Researcher: The target is a thioesterase family protein from Periweissella, and the binder is a nanobody, with residues counted straight along each chain.

Target: MIAIGTQNKLSLTVTLADTAVTFKSGSLPVLATPRLIALCEEAACQLIESTLENQQTTVGTLINVQHLAASPIGQTVTVTCTLIAHKDRKFQFAIEAIDAQQVVAQGYHERVLVDADKFMKKISDK

Starting binder, the first template: DVQLVESGGGLVQPGGSLRLSCAASESISNIFTLAWYRQGPGEQRELVAVIFLDGRTFYADSVKGRFTISRDNAKNMVYLLMSNLRPEDTAVYYCNRVTPGPWGQGTQVTVSS

Here is the predicted structure of the unmutated complex.
């Protein structure tokens, strides 16, 4: 059983491919908010990966993150994801991202445990 | 880094109550998540309660229903109201960000049967 308070950290050094102009989420060559959000989700997935049995995965159901500061190309951003609750199939996380200068993002994320085959079949039968 | 000073610990009987306080050296209005941790004798430090800037709270199962975390951003204070205390709640209690910065000295809570 994974303990509440368990953390995972992931870092990204911003390249042109990671920027808002490339993601079409803005016109500036700074880390795109959706790219930062993807890093947050990746950190959460890694954090709980060891608790998953065969055929299990999680799907993201809520992401509520404030992107507080811009990070230019070459800047390294580190996300820390902390498990703050786990009940039944739901995992809830606190998110914080920092660079060398400041806190650049903070927020909250939820994921739900699913059986991969059952989940995909349900979607296919729509 | 913000300095956090814990206080309010003490000796209580089982079933008793205590309110812990955490005074911050700087404004906490920009700190999105704050938390109380505890460390019992010979144990690892564990997260017991979290409070978000929007007031949302989360608790470890061992304290849910008995502890209440709150924050007063105007006074730069974080609180932990502990009720129905049990001997297993004996620990040094610390406040910090959810992603911890430097630890304070903590405040000792002893629940003696």
């Amino acid at each position: 059983m994974i303990a509440i308070g368990t953390q995972n950290k992931l870092s990204l050094t911003v390249t042109l491919a990671d920027t808002a102009v490339t993601f079409k989420s803005g016109s500036l060559p700074v880390l795109a908010t959706p790219r930062l959000i993807a890093l947050c989700e990746e950190a959460a997935c890694q954090l709980i990966e060891s608790t998953l049995e065969n055929q299990q995965t999680t799907v993201g159901t809520l992401i509520n993150v404030q992107h507080l500061a811009a990070s230019p190309i070459g800047q390294t951003v580190t996300v820390t994801c902390t498990l703050i609750a786990h009940k039944d199939r739901k995992f809830q996380f606190a998110i914080e991202a920092i660079d060398a200068q400041q806190v650049v993002a903070q927020g909250y994320h939820e994921r739900v445990l699913v059986d991969a085959d059952k989940f995909m079949k349900k979607i296919s039968d729509k | 880094d913000v300095q956090l000073v814990e206080s309010g610990g003490g000796l209580v009987q089982p079933g008793g109550s205590l309110r812990l306080s955490c005074a911050a050296s700087e404004s906490i209005s920009n700190i999105f998540t704050l938390a109380w941790y505890r460390q019992g004798p010979g144990e690892q430090r564990e997260l017991v309660a979290v409070i978000f800037l929007d007031g949302r709270t989360f608790y470890a199962d061992s304290v849910k229903g008995r502890f209440t975390i709150s924050r007063d951003n105007a006074k730069n204070m974080v609180y932990l109201l502990m009720s129905n205390l049990r001997p297993e709640d004996t620990a040094v209690y610390y406040c910090n960000r959810v992603t911890p910065g430097p630890w304070g000295q903590g405040t000792q809570v002893t629940v003696s049967s």

Modeller: Structures and binding changes alike are computed by structure prediction; none of them has been measured in a lab.

Researcher: The first candidate carries F32L/V98A/P100S. In the template, the binder's F32, in CDR1, packs against the target's Q106 and G107. In CDR3, V98 packs on the target's T82 and its backbone hydrogen-bonds to Q7, while P100 only grazes Q7. What consequence do these substitutions have for predicted binding?

Modeller: Predicted binding becomes weaker, so the template stays. The model doesn't settle on a placement for the new side chains, so no new contacts can be read. One plausible reason is that L32 and A98 offer less surface for packing than F32 and V98, but the three changes can't be separated.

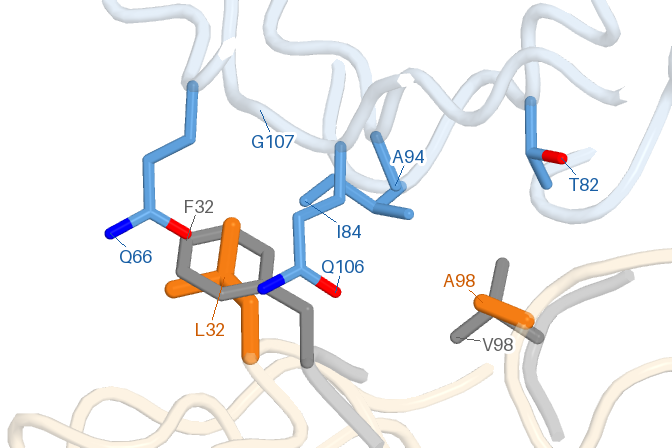
F32L and V98A in close-up, with the old side chains gray, the new ones orange and the target's residues, including T82, A94, Q106 and G107, blue. These views use one predicted model apiece and draw its polar contacts as dashes; some don't hold up in repeat predictions, and the text doesn't count them.

Researcher: Next is F58N/V98I/T99V. The binder's F58, in CDR2, lies over the target's I84, A85, Q92 and Y108. V98 is as before, and T99 beside it packs on the target's T80. I'm curious whether this candidate is predicted to leave the target bound more firmly than the template does.

Modeller: Yes, more firmly, so N58, I98 and V99 enter the template. N58 keeps I84 and hydrogen-bonds to the target's Q92. I98 holds on to Q7 and T82 and adds A94; V99 packs on T80 and E96. Elsewhere, the binder's F32 now reaches the target's Y108, D54 hydrogen-bonds to Y108, and R56 forms a salt bridge with E110. The larger nonpolar side chain at 98 may help, though the trio shares the credit.

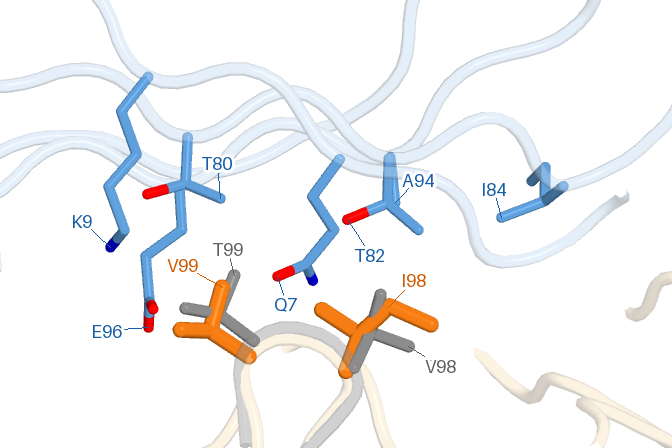
V98I and T99V in close-up, with the target's Q7, T80, T82, A94 and E96.

Researcher: Then F52W/R56W/N58M, all in CDR2. The template's F52 packs on the target's I84, A94 and Y108. R56 packs on Y108 and pairs with E110, and N58 touches I84 and bonds to Q92. Is this candidate worth pursuing for binding?

Modeller: No, it is predicted to bind much worse, and the template is kept. The new side chains have no reliable placement. Losing R56's positive charge opposite the target's E110 is one likely cost, but the combination hides how much each change matters.

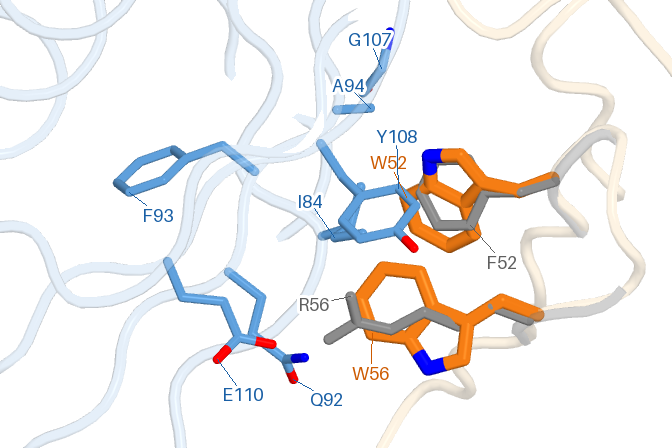
F52W and R56W, laid onto the earlier design's pose, near the target's I84, A94, Y108 and E110.

Researcher: What about F32P/R56G/V99T? F32 packs on the target's Q106, G107 and Y108, R56 has its packing on Y108 and its salt bridge with E110, and V99 lies against T80 and E96. Is this a stronger or weaker predicted binder than the template?

Modeller: Much weaker, by prediction, so nothing is carried forward. The modelled contacts are too uncertain to describe. P32 has no aromatic ring and G56 has no charge, so two sources of contact probably disappear together. The share owed to V99T is unknown.

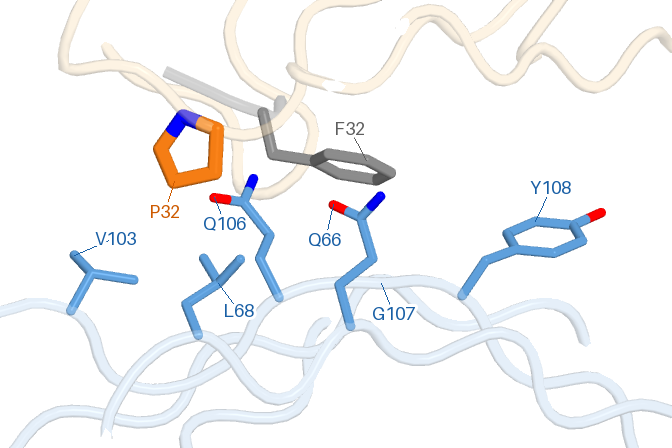
F32P in close-up, with the target's Q66, Q106, G107 and Y108.

Researcher: Now a single substitution, V99K, in CDR3. The old valine packs on the target's T80 and E96. What consequence does V99K have for predicted binding?

Modeller: Predicted binding becomes much weaker, and the template keeps V99. K99 has no dependable position. Here the substitution stands alone, so the drop belongs to it. Placing a charge where a small nonpolar side chain packed may be costly, although the target's E96 could in principle attract a lysine, so the contacts leave the size of the loss partly unexplained.

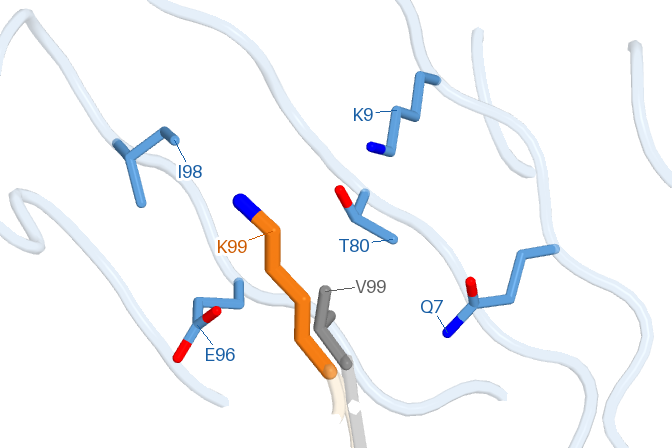
V99K in close-up, with the target's Q7, K9, T80 and E96.

Researcher: Back to CDR2 with V50Y/D54T/N58V. The binder's V50 packs on the target's I84, D54 hydrogen-bonds to Y108, and N58 packs on I84 and bonds to Q92. I'd like to know whether this candidate is predicted to hold the target more firmly than the template does.

Modeller: No, far less firmly, and the template is unchanged. The prediction gives no trustworthy pose for the three. V58 has no polar group to replace N58's hydrogen bond to the target's Q92, which may contribute, but Y50 and T54 are equally open to suspicion.

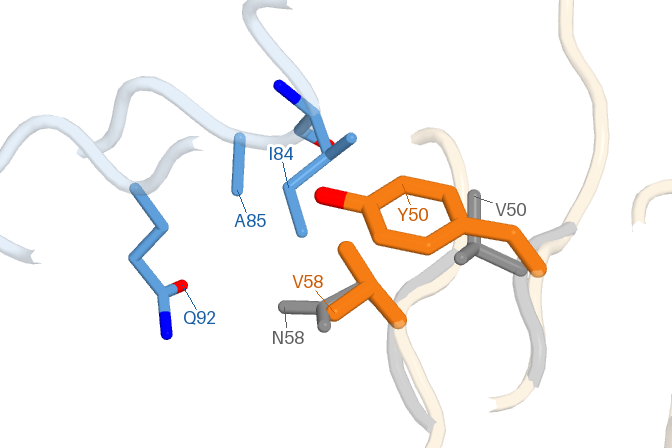
V50Y and N58V, laid onto the earlier design's pose, near the target's I84, A85 and Q92.

Researcher: The next candidate is N30I/R56F/R97Y. N30, in CDR1, makes only marginal contact with the target's Q106. R56 packs on Y108 and pairs with E110, and R97, in CDR3, forms a salt bridge with E96. Is it worth pursuing for binding?

Modeller: No, it is predicted to bind much worse, so the template stands. None of the replacements is placed with confidence. Neither F56 nor Y97 carries a positive charge, so both salt bridges to the target's glutamates would be lost, a likely but unproven cause.

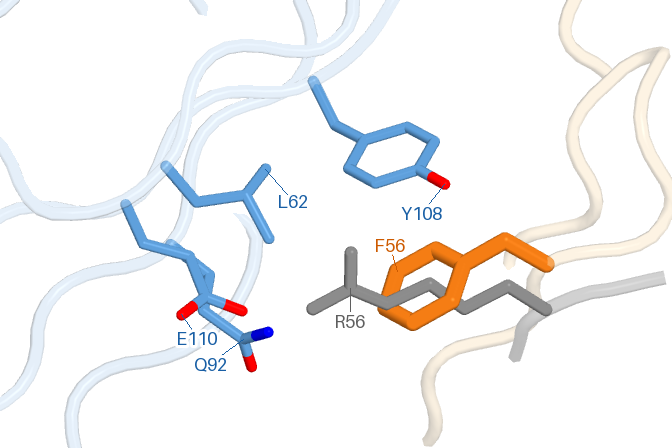
R56F in close-up, with the target's L62, Q92, Y108 and E110.

Researcher: Then F32L/D54G/R97V. F32 covers the target's Q106, G107 and Y108, D54 hydrogen-bonds to Y108, and R97 pairs with E96. Is this a stronger or weaker predicted binder than the template?

Modeller: Much weaker in the predictions, and all three old residues remain. The model can't fix the new contacts. V97 cannot replace the charge pairing with the target's E96, which probably hurts, but L32 and G54 arrive with it, so the blame stays shared.

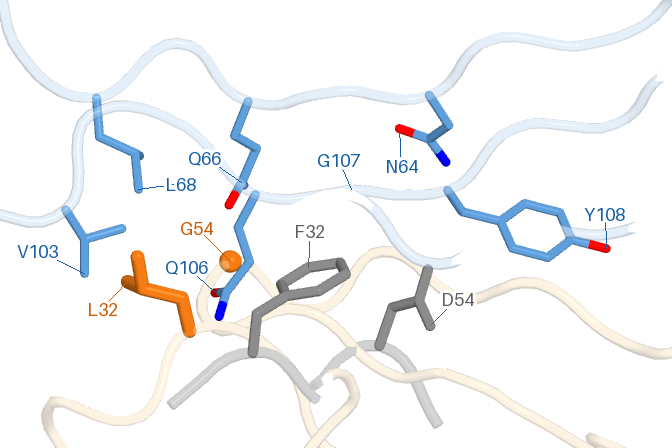
F32L and D54G in close-up, with the target's Q66, Q106, G107 and Y108.

Researcher: Another single substitution, F52L. The phenylalanine in CDR2 packs on the target's I84, A94 and Y108. What consequence does F52L have for predicted binding?

Modeller: Predicted binding becomes stronger, and L52 joins the template. L52 keeps I84 and Y108 but gives up A94, which the binder's T33 now packs against. The backbones of N30 and F32 gain hydrogen bonds to the target's Q106. In exchange, D54 loses its bond to Y108, and L47 and N58 lose contact with I84. A smaller nonpolar side chain may let the neighbouring residues settle better.

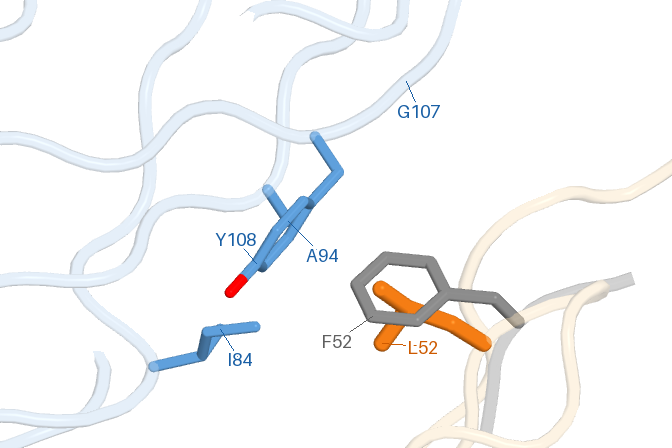
F52L in close-up, with the target's I84, A94, G107 and Y108.

Researcher: On that template, F32R/R97W/V99I. F32 now packs on the target's Q66, Q106, G107 and Y108, with its backbone bonded to Q106. R97 pairs with E96, and V99 packs on T80 and E96. Is the target predicted to be bound more firmly than by the template?

Modeller: No, much less firmly, and the template doesn't change. The new interface is too poorly defined to read. R32 puts a charge where an aromatic ring packed, and W97 drops the one facing the target's E96; either could matter, and V99I can't be judged here.

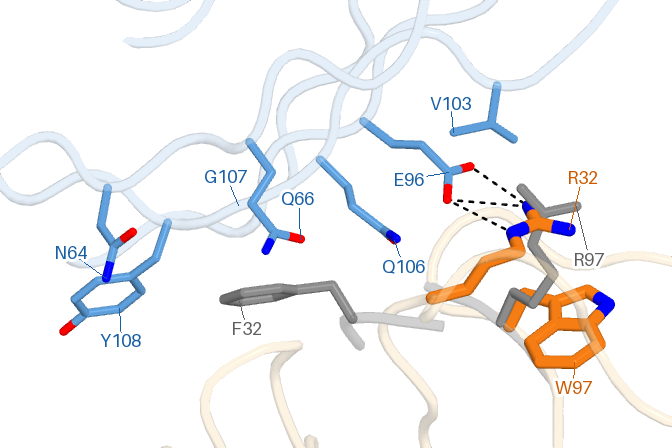
F32R and R97W in close-up, with the target's Q66, E96, Q106, G107 and Y108.

Researcher: A gentler change at the same CDR1 position is F32Y, made alone. The old ring has the contacts just described, with Q66, Q106, G107 and Y108 of the target. Is this candidate worth pursuing for binding?

Modeller: No, it is predicted to bind worse, so F32 stays. Y32 keeps the backbone bond to Q106 and the packing on Q106, G107 and Y108, but loses Q66. The binder's N58 regains I84. Tyrosine's added polar hydroxyl may suit this packed spot less well than a plain ring.

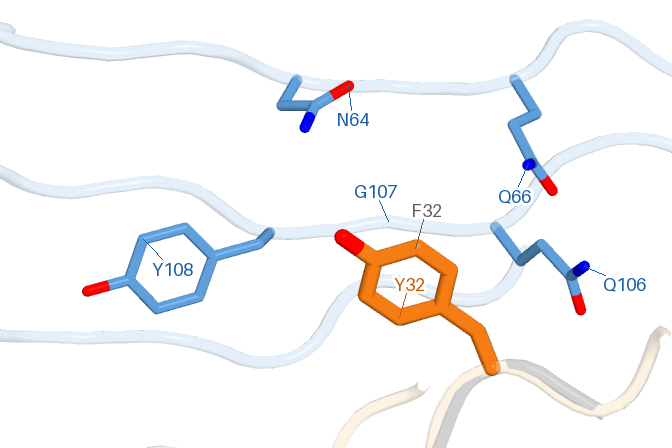
F32Y in close-up, with the target's N64, Q66, Q106, G107 and Y108.

Researcher: N58F/I98A/V99T is next. N58 packs on the target's A85. I98 packs on T82 and A94, with a backbone bond to Q7, and V99 lies on T80 and E96. Is this a stronger or weaker predicted binder than the template?

Modeller: Much weaker, as modelled, so the template is retained. F58 actually spreads over the target's I84, A85, Q92 and Y108, and T99 keeps its packing while adding a hydrogen bond to T82. A98, however, has only faint contact left. Its small side chain is the visible loss and perhaps the main one, though the trial doesn't isolate it.

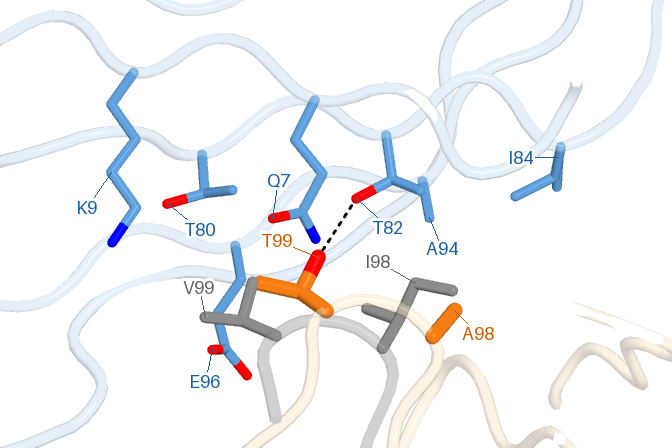
I98A and V99T in close-up, with the target's Q7, T80, T82, A94 and E96.

Researcher: Now F32I/L52Y/N58L. F32 has its broad packing on the target's Q66, Q106, G107 and Y108 and its backbone bond to Q106. L52 packs on I84 and Y108, and N58 on A85. What consequence does the set have for predicted binding?

Modeller: Predicted binding becomes much weaker, and the template holds. No new contact is modelled reliably. I32 lacks the aromatic ring and Y52 is bulkier than the leucine it replaces; both may count, but the set can't be untangled.

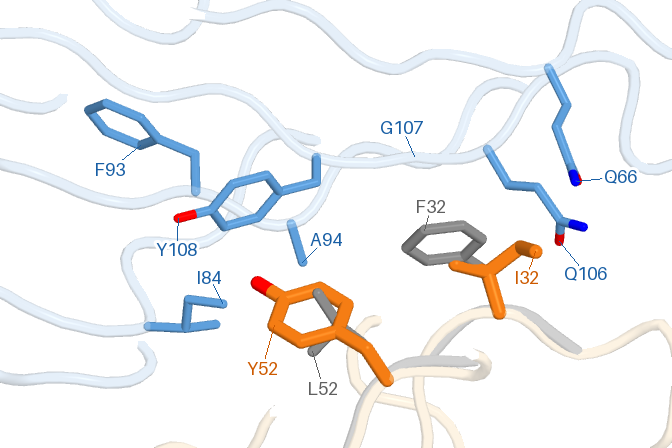
F32I and L52Y, laid onto the earlier design's pose, near the target's Q66, I84, A94, Q106 and Y108.

Researcher: One of those can be tested alone: N58L. The asparagine packs on the target's A85. Is N58L predicted to leave the target bound more firmly than the template does?

Modeller: No, far less firmly, so N58 remains. L58 has no settled pose. The drop is due to this substitution, but the contacts don't explain it: leucine is nonpolar, and so is the neighbouring A85.

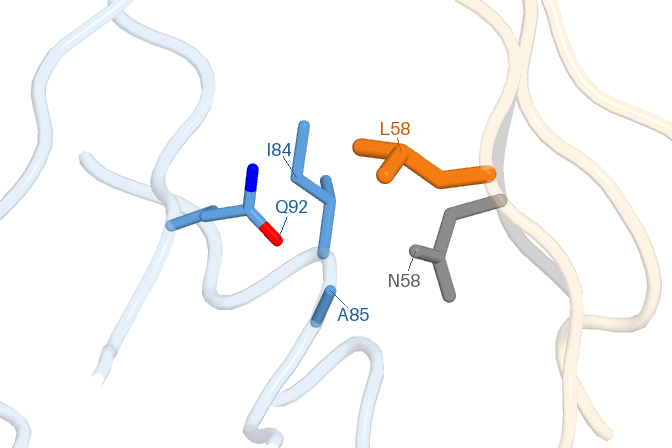
N58L in close-up, with the target's I84, A85 and Q92.

Researcher: And N58D, again alone, replacing the same contact with A85? Is that candidate worth pursuing for binding?

Modeller: No, it is predicted to bind much worse, and the template still keeps N58. D58 isn't placed confidently either. Aspartate is close to asparagine in size but brings a negative charge, which is probably unwelcome beside the target's nonpolar I84 and A85.

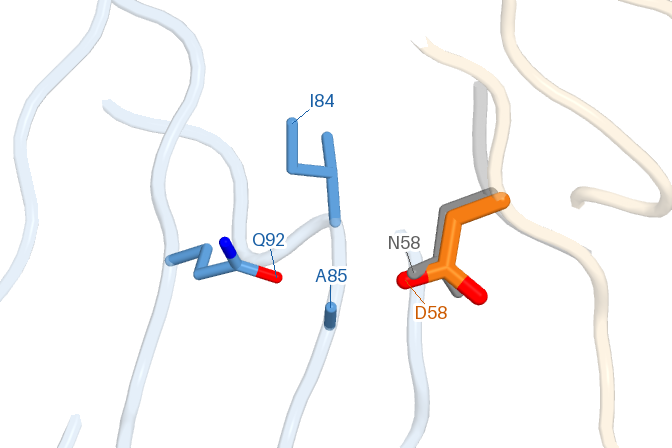
N58D in close-up, with the target's I84, A85 and Q92.

Researcher: Next, N30S/T33A/N58F. In CDR1, N30's backbone bonds to the target's Q106 and T33 packs on A94. In CDR2, N58 packs on A85. Is this a stronger or weaker predicted binder than the template?

Modeller: Stronger, by prediction, so S30, A33 and F58 enter the template. F58 packs on the target's I84, A85 and Y108, and the binder's I98 gains I84. S30 merely grazes Q106, and A33 has no steady contact. F32's backbone bond to Q106 and R56's salt bridge with E110 also go. The large ring at 58 plausibly outweighs those losses, but the three changes came together.

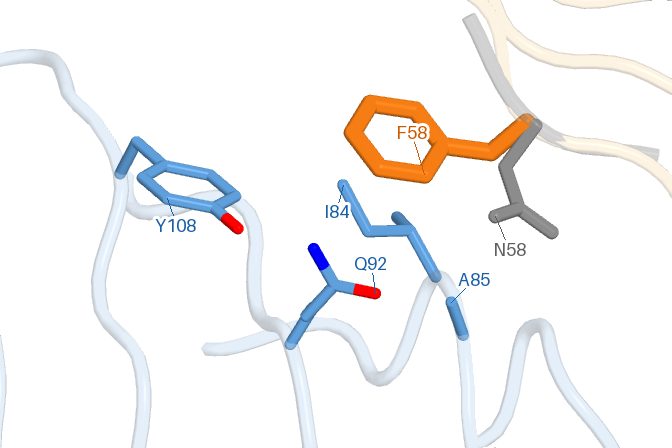
N58F in close-up, with the target's I84, A85, Q92 and Y108.

Researcher: Then F58Y by itself. F58 packs on the target's I84, A85 and Y108. What consequence does F58Y have for predicted binding?

Modeller: Predicted binding becomes weaker, and F58 stays. Y58 retains I84 and A85 but loses Y108. The binder's L52 gains I84, while I98 gives up both I84 and A94. The extra hydroxyl is perhaps a poor match for this largely nonpolar patch.

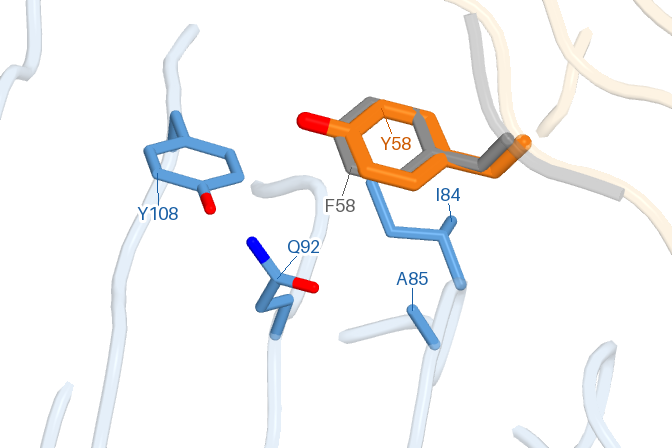
F58Y in close-up, with the target's I84, A85, Q92 and Y108.

Researcher: F32L/L53K/F58Y puts that change in company. F32 packs on the target's Q106 and G107, L53, in CDR2, just grazes Q106, and F58 has the contacts you gave. Is the target predicted to be bound more firmly than by the template?

Modeller: No, much less firmly, so the template is unchanged. L32 packs on Q106, G107 and Y108, K53 makes only slight contact, and Y58 gains a hydrogen bond to the target's Q92. S30's backbone bonds to Q106 and L52 reaches I84, but V50 and I98 lose I84, and R56 loses Y108. F58Y alone costs less, so L32, K53 or both probably add to the drop.

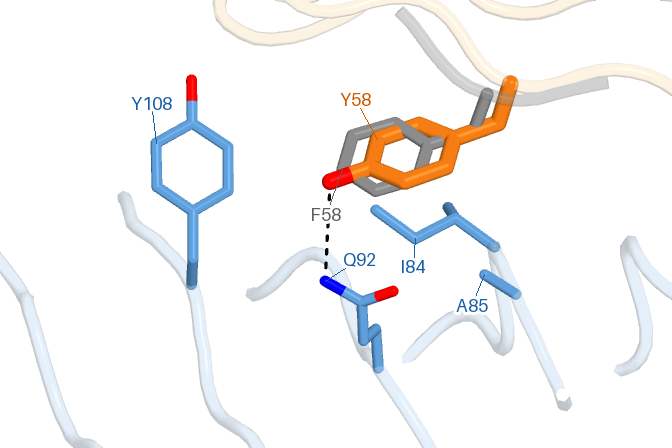
F58Y in close-up, from the candidate that also carries F32L and L53K, with the target's I84, A85, Q92 and Y108.

Researcher: Which design is the overall best, then?

Modeller: The template that took in N30S/T33A/N58F. It is predicted to bind far better than the start, from which it differs by N30S, T33A, F52L, V98I and T99V; position 58 has returned to phenylalanine.

Best design: DVQLVESGGGLVQPGGSLRLSCAASESISSIFALAWYRQGPGEQRELVAVILLDGRTFYADSVKGRFTISRDNAKNMVYLLMSNLRPEDTAVYYCNRIVPGPWGQGTQVTVSS

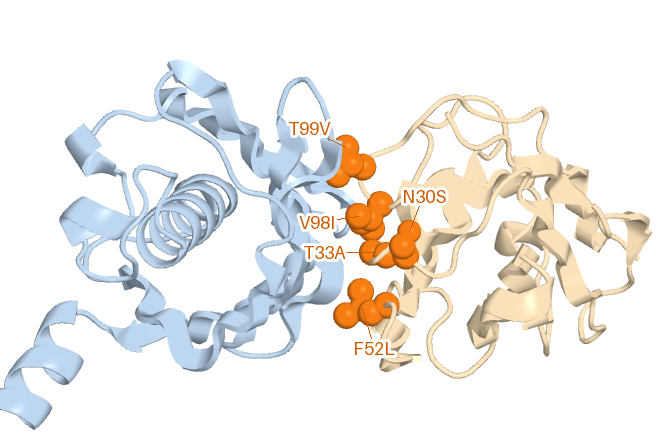
The whole final complex, with the target pale blue, the binder pale orange and the side chains that differ from the start shown as orange spheres.

Researcher: What does this target want from a binder?

Modeller: The predictions favor a mostly nonpolar surface with a well-placed positive charge. At 32, they favor phenylalanine against the target's Q106 and G107: tyrosine alone is worse, and leucine, isoleucine, proline and arginine appear only in losing groups. At 58, phenylalanine serves the best design, over I84, A85 and Y108. Tyrosine is worse there, and leucine and aspartate each fail badly in place of asparagine.

At 52, leucine beats phenylalanine on its own, while tryptophan and tyrosine appear only in losing groups. In CDR3, isoleucine at 98 suits T82, I84 and A94, and valine at 99 suits T80 and E96. Both arrived together, so their separate worth is uncertain, but lysine at 99 is clearly disfavored, and alanine at 98 appears only in losing groups.

Arginine at 97 faces the target's E96, and every candidate without it does much worse, always with other changes present. Arginine at 56 also looks worth keeping for its packing on Y108, though its salt bridge with E110 seems dispensable, since the best design lacks it. V50 on I84 and L47 on I4 and G5 complete the contact surface; the first was changed only within a losing group, the second never.

What to avoid, on these predictions, is a charge at 58 or 99, added polarity on the rings at 32 and 58, and the loss of the arginine at 97.